Engineer: The target is an RTX toxin-activating lysine-acyltransferase from Rhizobiaceae.

Target sequence: MTTSDDPRTGNIFEALGMIIAVAMDSHYSDWSISEVERHIVPALKSGQCKIYGNDDLGPTAFVTWAFLDDECHEAMLSHGRNPPADRWAAGKHLWVMDIVAPYGDAPRIVRDLQRNLFPNMHGHSIRRDPEGRVVRIAKWRNALAGRAS

Starting minibinder sequence: MNVEEGEARFEEIIREIEEAGNEGEEFWYLNELDDVVREFVYEEDGKEMAVRAIFADNPEEGEEKASITIEQLN

Backbone model:
Amino acid sequence: MTTSDDPRTGNIFEALGMIIAVAMDSHYSDWSISEVERHIVPALKSGQCKIYGNDDLGPTAFVTWAFLDDECHEAMLSHGRNPPADRWAAGKHLWVMDIVAPYGDAPRIVRDLQRNLFPNMHGHSIRRDPEGRVVRIAKWRNALAGRAS
Amino acid sequence: MNVEEGEARFEEIIREIEEAGNEGEEFWYLNELDDVVREFVYEEDGKEMAVRAIFADNPEEGEEKASITIEQLN
């Protein structure tokens, strides 16, 4: 811990360790330290991450997200360009940045996001190939908010 | 089918649709049964079509089950 003005940074290291443990069991095991810094650390510093697991097995999955301002949102839609590290909590546009669930928990995470974490919001997610090119952007809708019954 | 098989089949179907020259839009949501739905909507010859992968939680078995549907919306 080294932040001269922030006594709370110590807990971020524990969360990072849990995330790395999950990533090591996935195809994200090839991430470099630089990729962890770009993809995970901003989510941790902004508190926009959730780690799943249990007392017996430890961490089993995680999800990260961002709330982008209009400029960063447009850059993501148009070019698949991630926001700068200090702008992951700068706006109102929800983006699910990574879901890593090597043990089959992805639908459970999606249900938690839609039911509990963001029950009244719409959002986006992005999937990339190994070269970082956009494969697909998906829209996340809250079926309850937009449904006709 | 299980979750992994359902995801793979969904990806295969939408890849085939895109390779045939159709563009579409992907959605995630919960339906009224709280199933997780992954949906791809596209237009083909004036028809609006939807491919859906539906992941139903089965609490009694503890496993998600997946199914695929294809539907004309209009």
């Amino acid at each position: 811990m080294t932040t001269s003005d922030d006594p709370r940074t110590g807990n971020i290291f524990e969360a990072l360790g849990m995330i790395i443990a999950v990533a090591m069991d996935s195809h994200y095991s090839d991430w470099s330290i630089s990729e962890v810094e770009r993809h995970i650390v901003p989510a941790l510093k902004s508190g926009q991450c959730k780690i799943y697991g249990n007392d017996d097995l430890g961490p089993t999955a995680f999800v990260t997200w961002a709330f982008l301002d209009d400029e960063c949102h447009e850059a993501m839609l148009s070019h698949g360009r991630n926001p700068p590290a200090d702008r992951w909590a700068a706006g109102k546009h929800l983006w699910v940045m990574d879901i890593v669930a090597p043990y089959g928990d992805a639908p459970r995470i999606v249900r938690d996001l839609q039911r509990n974490l963001f029950p009244n919001m719409h959002g986006h997610s992005i999937r990339r190939d190994p070269e970082g090119r956009v494969v697909r952007i998906a829209k996340w809708r809250n079926a309850l908010a937009g449904r006709a019954s | 089918m299980n979750v992994e098989e359902g995801e793979a089949r969904f990806e295969e179907i939408i890849r085939e649709i895109e390779e045939a020259g159709n563009e579409g839009e992907e959605f995630w949501y919960l339906n009224e049964l709280d199933d997780v739905v992954r949906e791809f909507v596209y237009e083909e010859d004036g028809k609006e079509m939807a491919v859906r992968a539906i992941f139903a939680d089965n609490p009694e078995e503890g496993e998600e089950k997946a199914s695929i549907t294809i539907e004309q919306l209009n």

Analyst: All structures and outcomes here are computed predictions about the binding interface, not measurements.

Engineer: Following W28V/V36D, how does the binder compare with the starting design?

Analyst: It is predicted to bind far worse, so the start stays. The binder's Trp28 and Val36 pack against target Val110 and nearby residues. Their replacements meet target Ala138 and Arg127 in a different pose, without position 28's backbone hydrogen bonds to target Lys139 and Arg141. Neither mutation can be blamed alone.

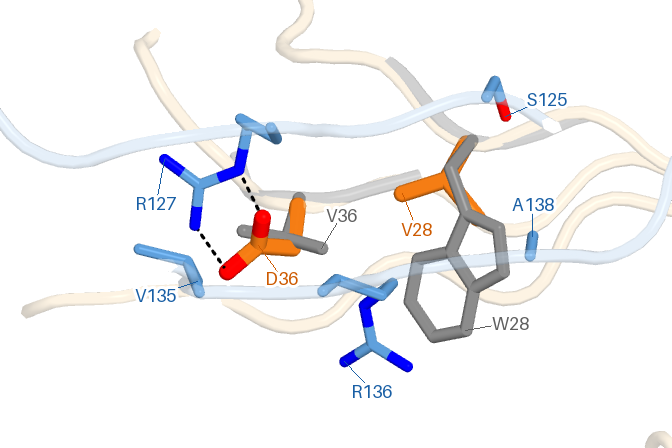
W28V/V36D near target Arg127 and Ala138, with the old binder overlaid on the new pose, old side chains gray, new ones orange and target residues blue. In every panel, a dashed line is a polar contact in that particular model; some don't hold up in repeat predictions, and the text doesn't count them.

Engineer: What happens to affinity with E26G?

Analyst: Predicted affinity falls. Glycine keeps the backbone hydrogen bond to target Lys139 but loses the salt bridge to Arg136 and the packing against Arg136 and Ala138, suggesting that the side chain matters.

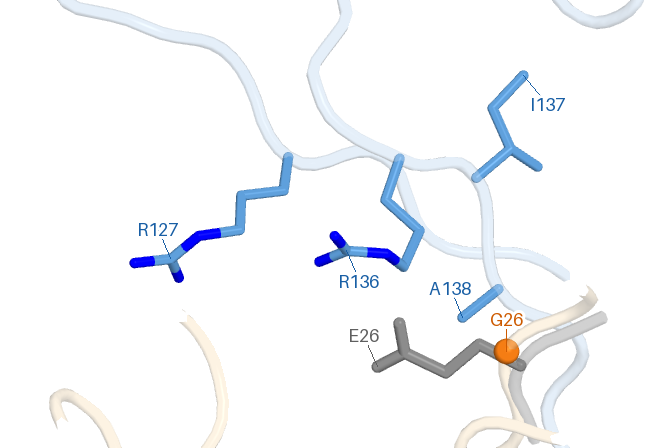
E26G beside target Arg136 and Ala138.

Engineer: Where does V36I stand against the best design so far?

Analyst: Far behind in predicted binding. Isoleucine touches target Pro107, Val110 and Arg111 just as valine does, but binder Phe55 loses contact with Pro107. The extra bulk may crowd this patch.

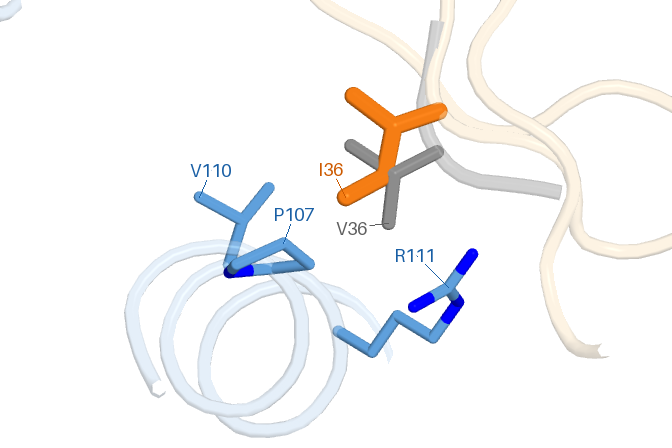
V36I with target Pro107, Val110 and Arg111.

Engineer: How does the binder compare after E4F?

Analyst: It is predicted to bind better, and E4F carries forward. Binder Glu4, in the first helix, has no stable partner, whereas phenylalanine rests against the target loop at Pro102, Tyr103 and Gly104, probably burying more surface.

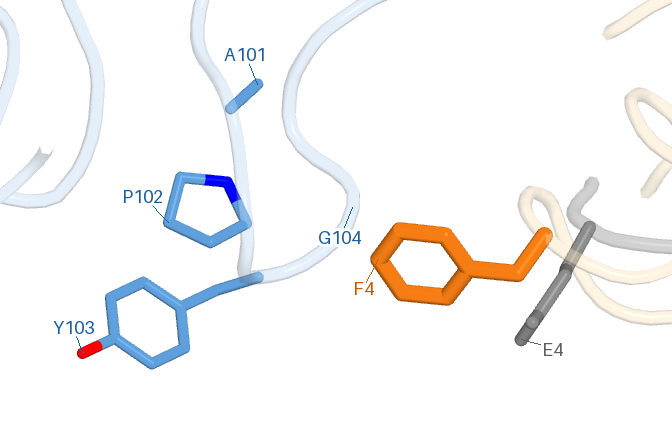
E4F beside target Pro102, Tyr103 and Gly104.

Engineer: What does D57E do to affinity?

Analyst: Modelled affinity holds steady, so Asp57 stays. This binder loop residue packs against target Arg111 and forms a salt bridge with it, while glutamate only grazes it. That pairing appears dispensable.

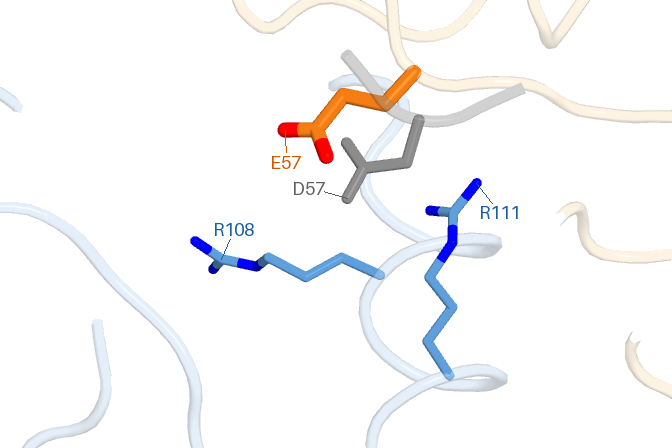
D57E near target Arg108 and Arg111.

Engineer: Where does the V3M variant stand?

Analyst: Behind the best design so far in predicted binding. Either side chain touches target Pro107, but with methionine, binder Glu64 loses its contacts with target Pro107 and Arg111, and binder Trp28 its hydrogen bond to target Gln114. The longer chain may displace its neighbours.

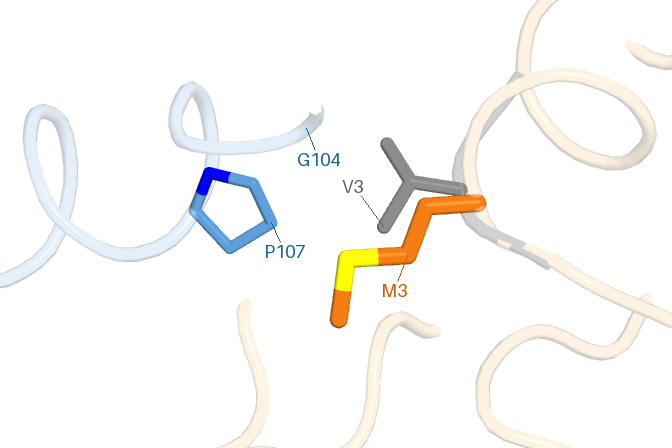
V3M beside target Gly104 and Pro107.

Engineer: Following W28I, how does binding compare?

Analyst: It is predicted to be better, so W28I joins E4F. In the binder's first strand, isoleucine gives up contacts with target Val110 and Gln114 and gains Ala138, keeping Trp140 and the backbone bonds to Lys139 and Arg141. Beta-branched residues favor strands, which may help this pairing.

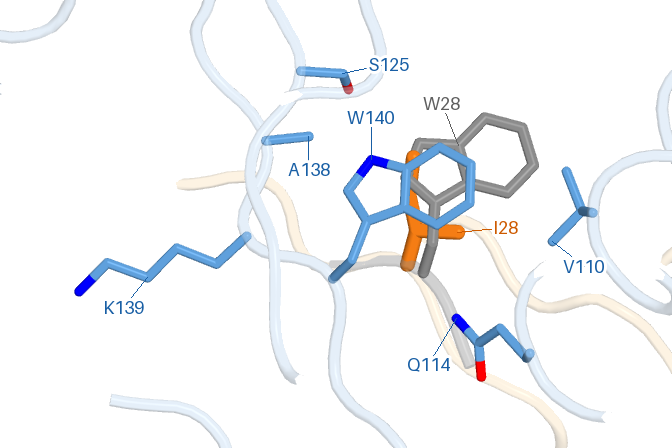
W28I among target Val110, Ala138 and Trp140.

Engineer: What happens to affinity with I14V?

Analyst: It holds steady in the prediction, and Ile14 stays. That binder helix residue leans on target Arg136, which the shorter valine hardly reaches, so the contact seems to add little.

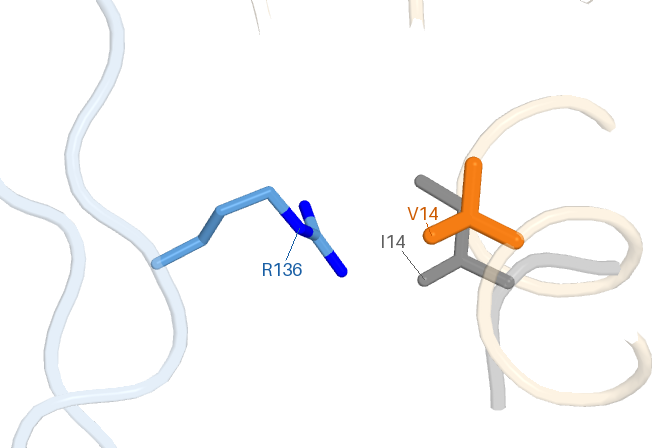
I14V near target Arg136.

Engineer: Where does E11D place the binder?

Analyst: Level in predicted binding, so Glu11 stays. Aspartate retains the salt bridge to target Arg127 but loses the packing there and the bridge to Arg136. A shorter acid apparently suffices.

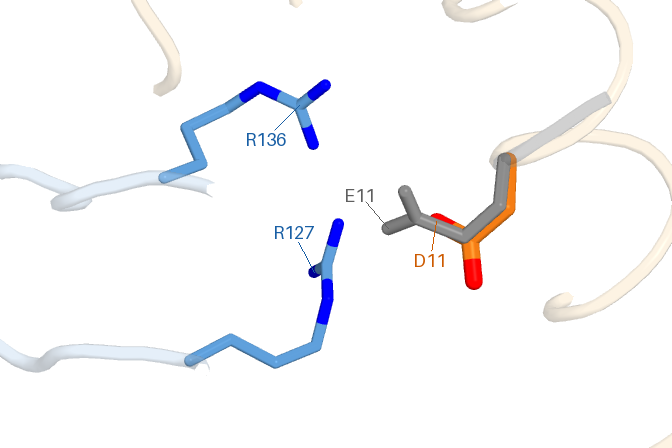
E11D with target Arg127 and Arg136.

Engineer: How does the binder fare after I28Q/F55R?

Analyst: It is expected to bind far worse, and its pose shifts. Binder Gln28 keeps the strand pairing and adds a backbone hydrogen bond to target Gln114, but loses Ala138. Binder Arg55 loses phenylalanine's packing against target Pro107 and its backbone bond to Arg111. Either polar replacement could be responsible.

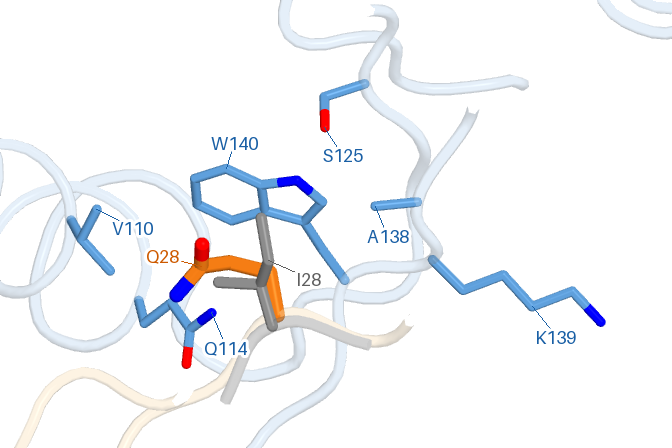
I28Q among target Gln114, Ala138 and Trp140.

Engineer: What does F4Y/A56Y do to affinity?

Analyst: Computed affinity falls. Binder Tyr4 keeps its packing and adds hydrogen bonds to the target loop's backbone, while binder Tyr56 makes a backbone bond to target Arg111, which alanine only brushes. However, binder Gly62 loses target Arg108, and binder Glu64 loses target Pro107 and Arg111. These losses may outweigh the gains, though the mutations' effects cannot be separated.

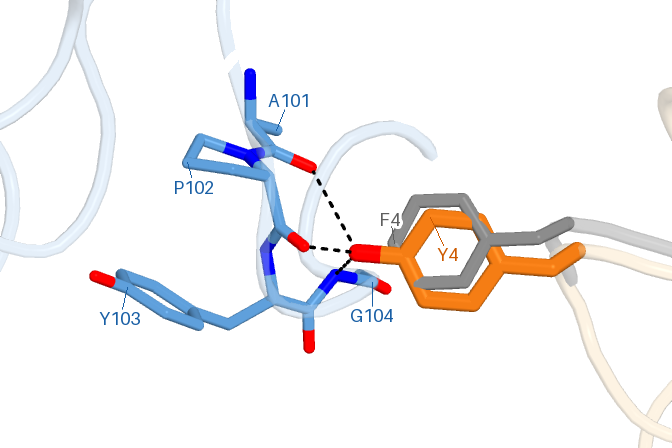
F4Y beside target Pro102, Tyr103 and Gly104.

Engineer: Where does the G62I variant stand?

Analyst: Level in modelled binding, so glycine stays. The binder loop loses its backbone hydrogen bond to target Arg108, and isoleucine finds no lasting contact. That bond seems optional.

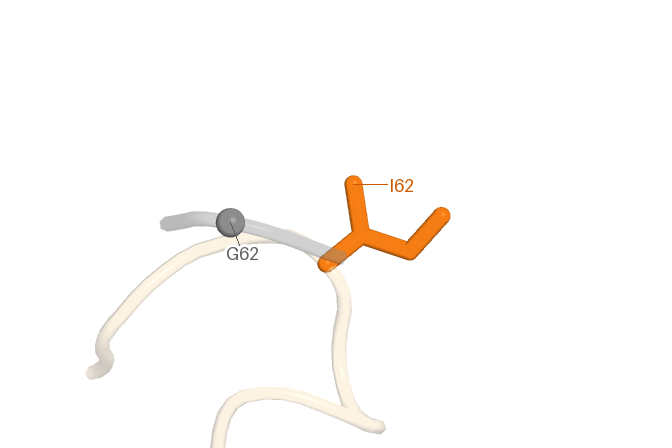
G62I, with the old binder overlaid on the new pose.

Engineer: Following E26Y, how does binding compare?

Analyst: It is predicted to be worse. Tyrosine preserves the packing against target Arg136 and Ala138 and the backbone bond to Lys139, but cannot form the salt bridge to Arg136. Glycine lacks that bridge too, which points to the negative charge.

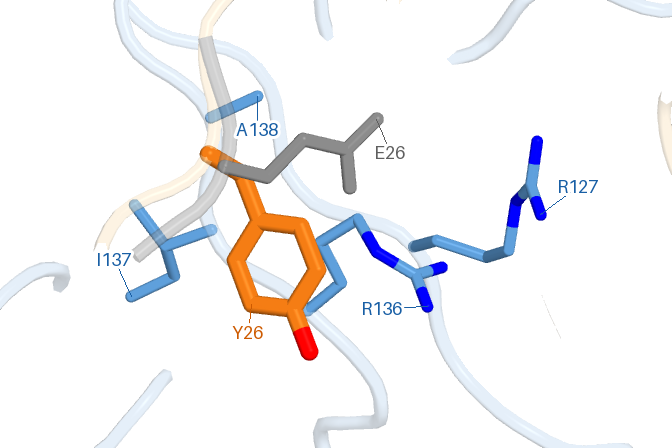
E26Y beside target Arg136 and Ala138.

Engineer: What happens to affinity with V51L/E64I?

Analyst: Predicted affinity rises, and both mutations carry forward. Binder position 64 still touches target Pro107 and trades salt bridges with Arg108 and Arg111 for packing against Arg108, which now pairs with binder Asp57. Binder position 51 has no stable target contact before or after. Nonpolar packing may explain the gain, but neither mutation is tested alone.

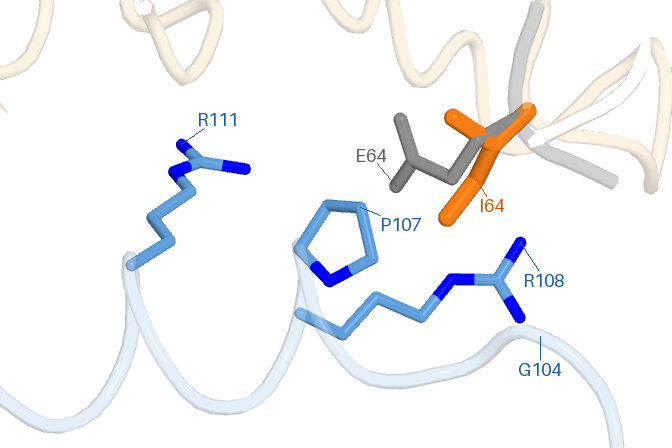
E64I with target Pro107, Arg108 and Arg111.

Engineer: Where does L30F/F55R stand against the best design so far?

Analyst: Far behind in predicted binding. Binder Phe30 keeps target Gln114 and Arg115 but exchanges Arg111 for Leu144, while binder Arg55 still touches target Pro107. Both variants containing F55R fare badly, which casts suspicion on an added positive charge near the target's arginines without isolating it.

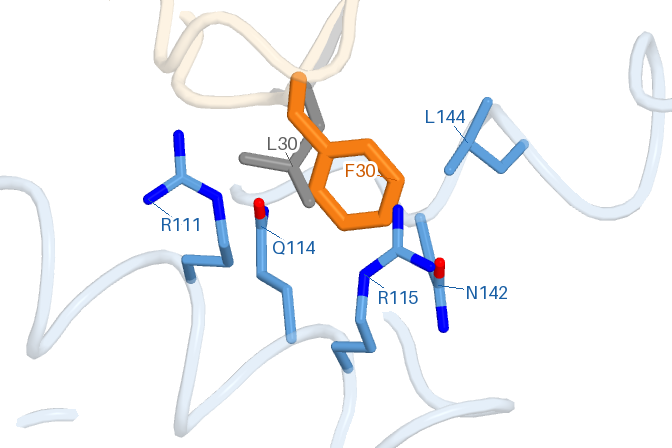
L30F among target Gln114, Arg115 and Leu144.

Engineer: How does the binder compare after I28V?

Analyst: It is predicted to bind comparably, and Ile28 stays. Valine loses the current contacts with target Ala138 and Gln114 but keeps Trp140 and the strand pairing. This hints that V36D is the greater problem in W28V/V36D, although the surrounding sequence differs.

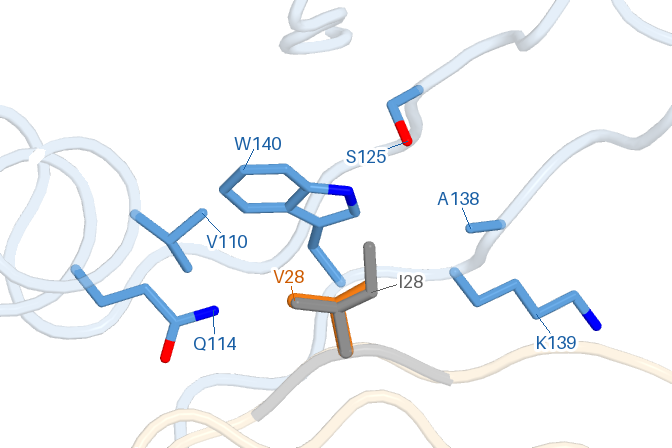
I28V near target Ala138, Lys139 and Trp140.

Engineer: What does E25D do to affinity?

Analyst: Expected affinity holds steady, so Glu25 stays. The shorter acid loses both the packing and the salt bridge with target Lys139, suggesting that neither contributes much.

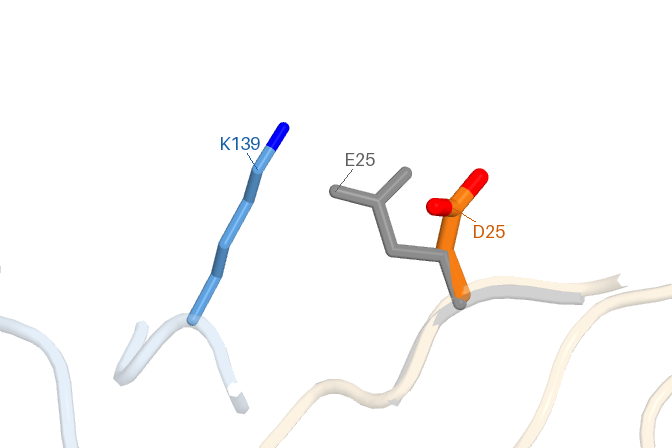
E25D near target Lys139.

Engineer: Where does the E48K variant stand?

Analyst: Far behind in predicted binding. The pose shifts, and binder Phe4 loses target Tyr103 and Gly104. Neither residue at binder position 48 keeps contact with the target, so direct contacts don't explain this. The charge reversal may act indirectly.

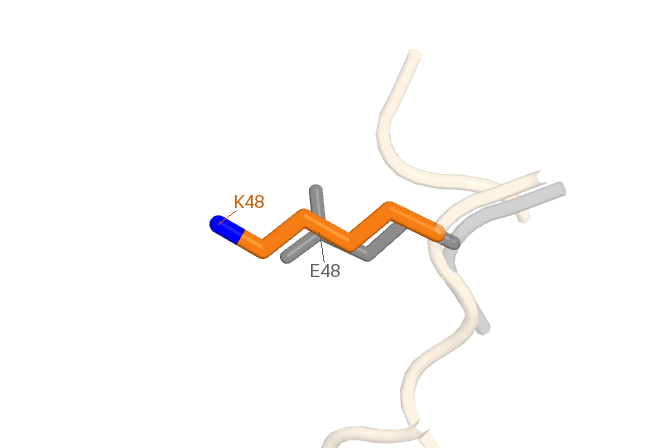
E48K in the binder.

Engineer: Which design is best overall?

Analyst: The E4F/W28I/V51L/E64I variant, which has a confidently modelled interface and is predicted to bind far better than the start.

Its sequence: MNVFEGEARFEEIIREIEEAGNEGEEFIYLNELDDVVREFVYEEDGKEMALRAIFADNPEEGEIKASITIEQLN

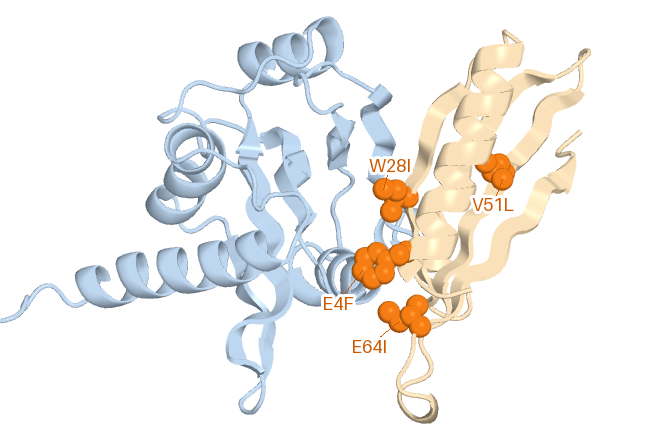
The whole final complex, with the target pale blue, the binder pale orange and side chains that differ from the start as orange spheres.

Engineer: What does this target want from a binder?

Analyst: The predictions favor a binder strand whose positions 26 and 28 pair with the backbone of target Lys139 and Arg141. Position 26 does best with glutamate facing target Arg136, and position 28 with isoleucine or valine against target Trp140.

They also favor nonpolar packing: binder Phe4 on the target loop from Pro102 to Gly104, and binder Val3, Val36 and Phe55 around target Pro107. Binder Ile64 joins that patch, though it is supported only alongside Leu51. The salt bridges from binder positions 25 and 57 appear to matter less.

On the binder, the predictions argue against enlarging Val3 or Val36, removing the acid at 26, reversing the charge at 48 and, less certainly, placing aspartate at 36 or arginine at 55.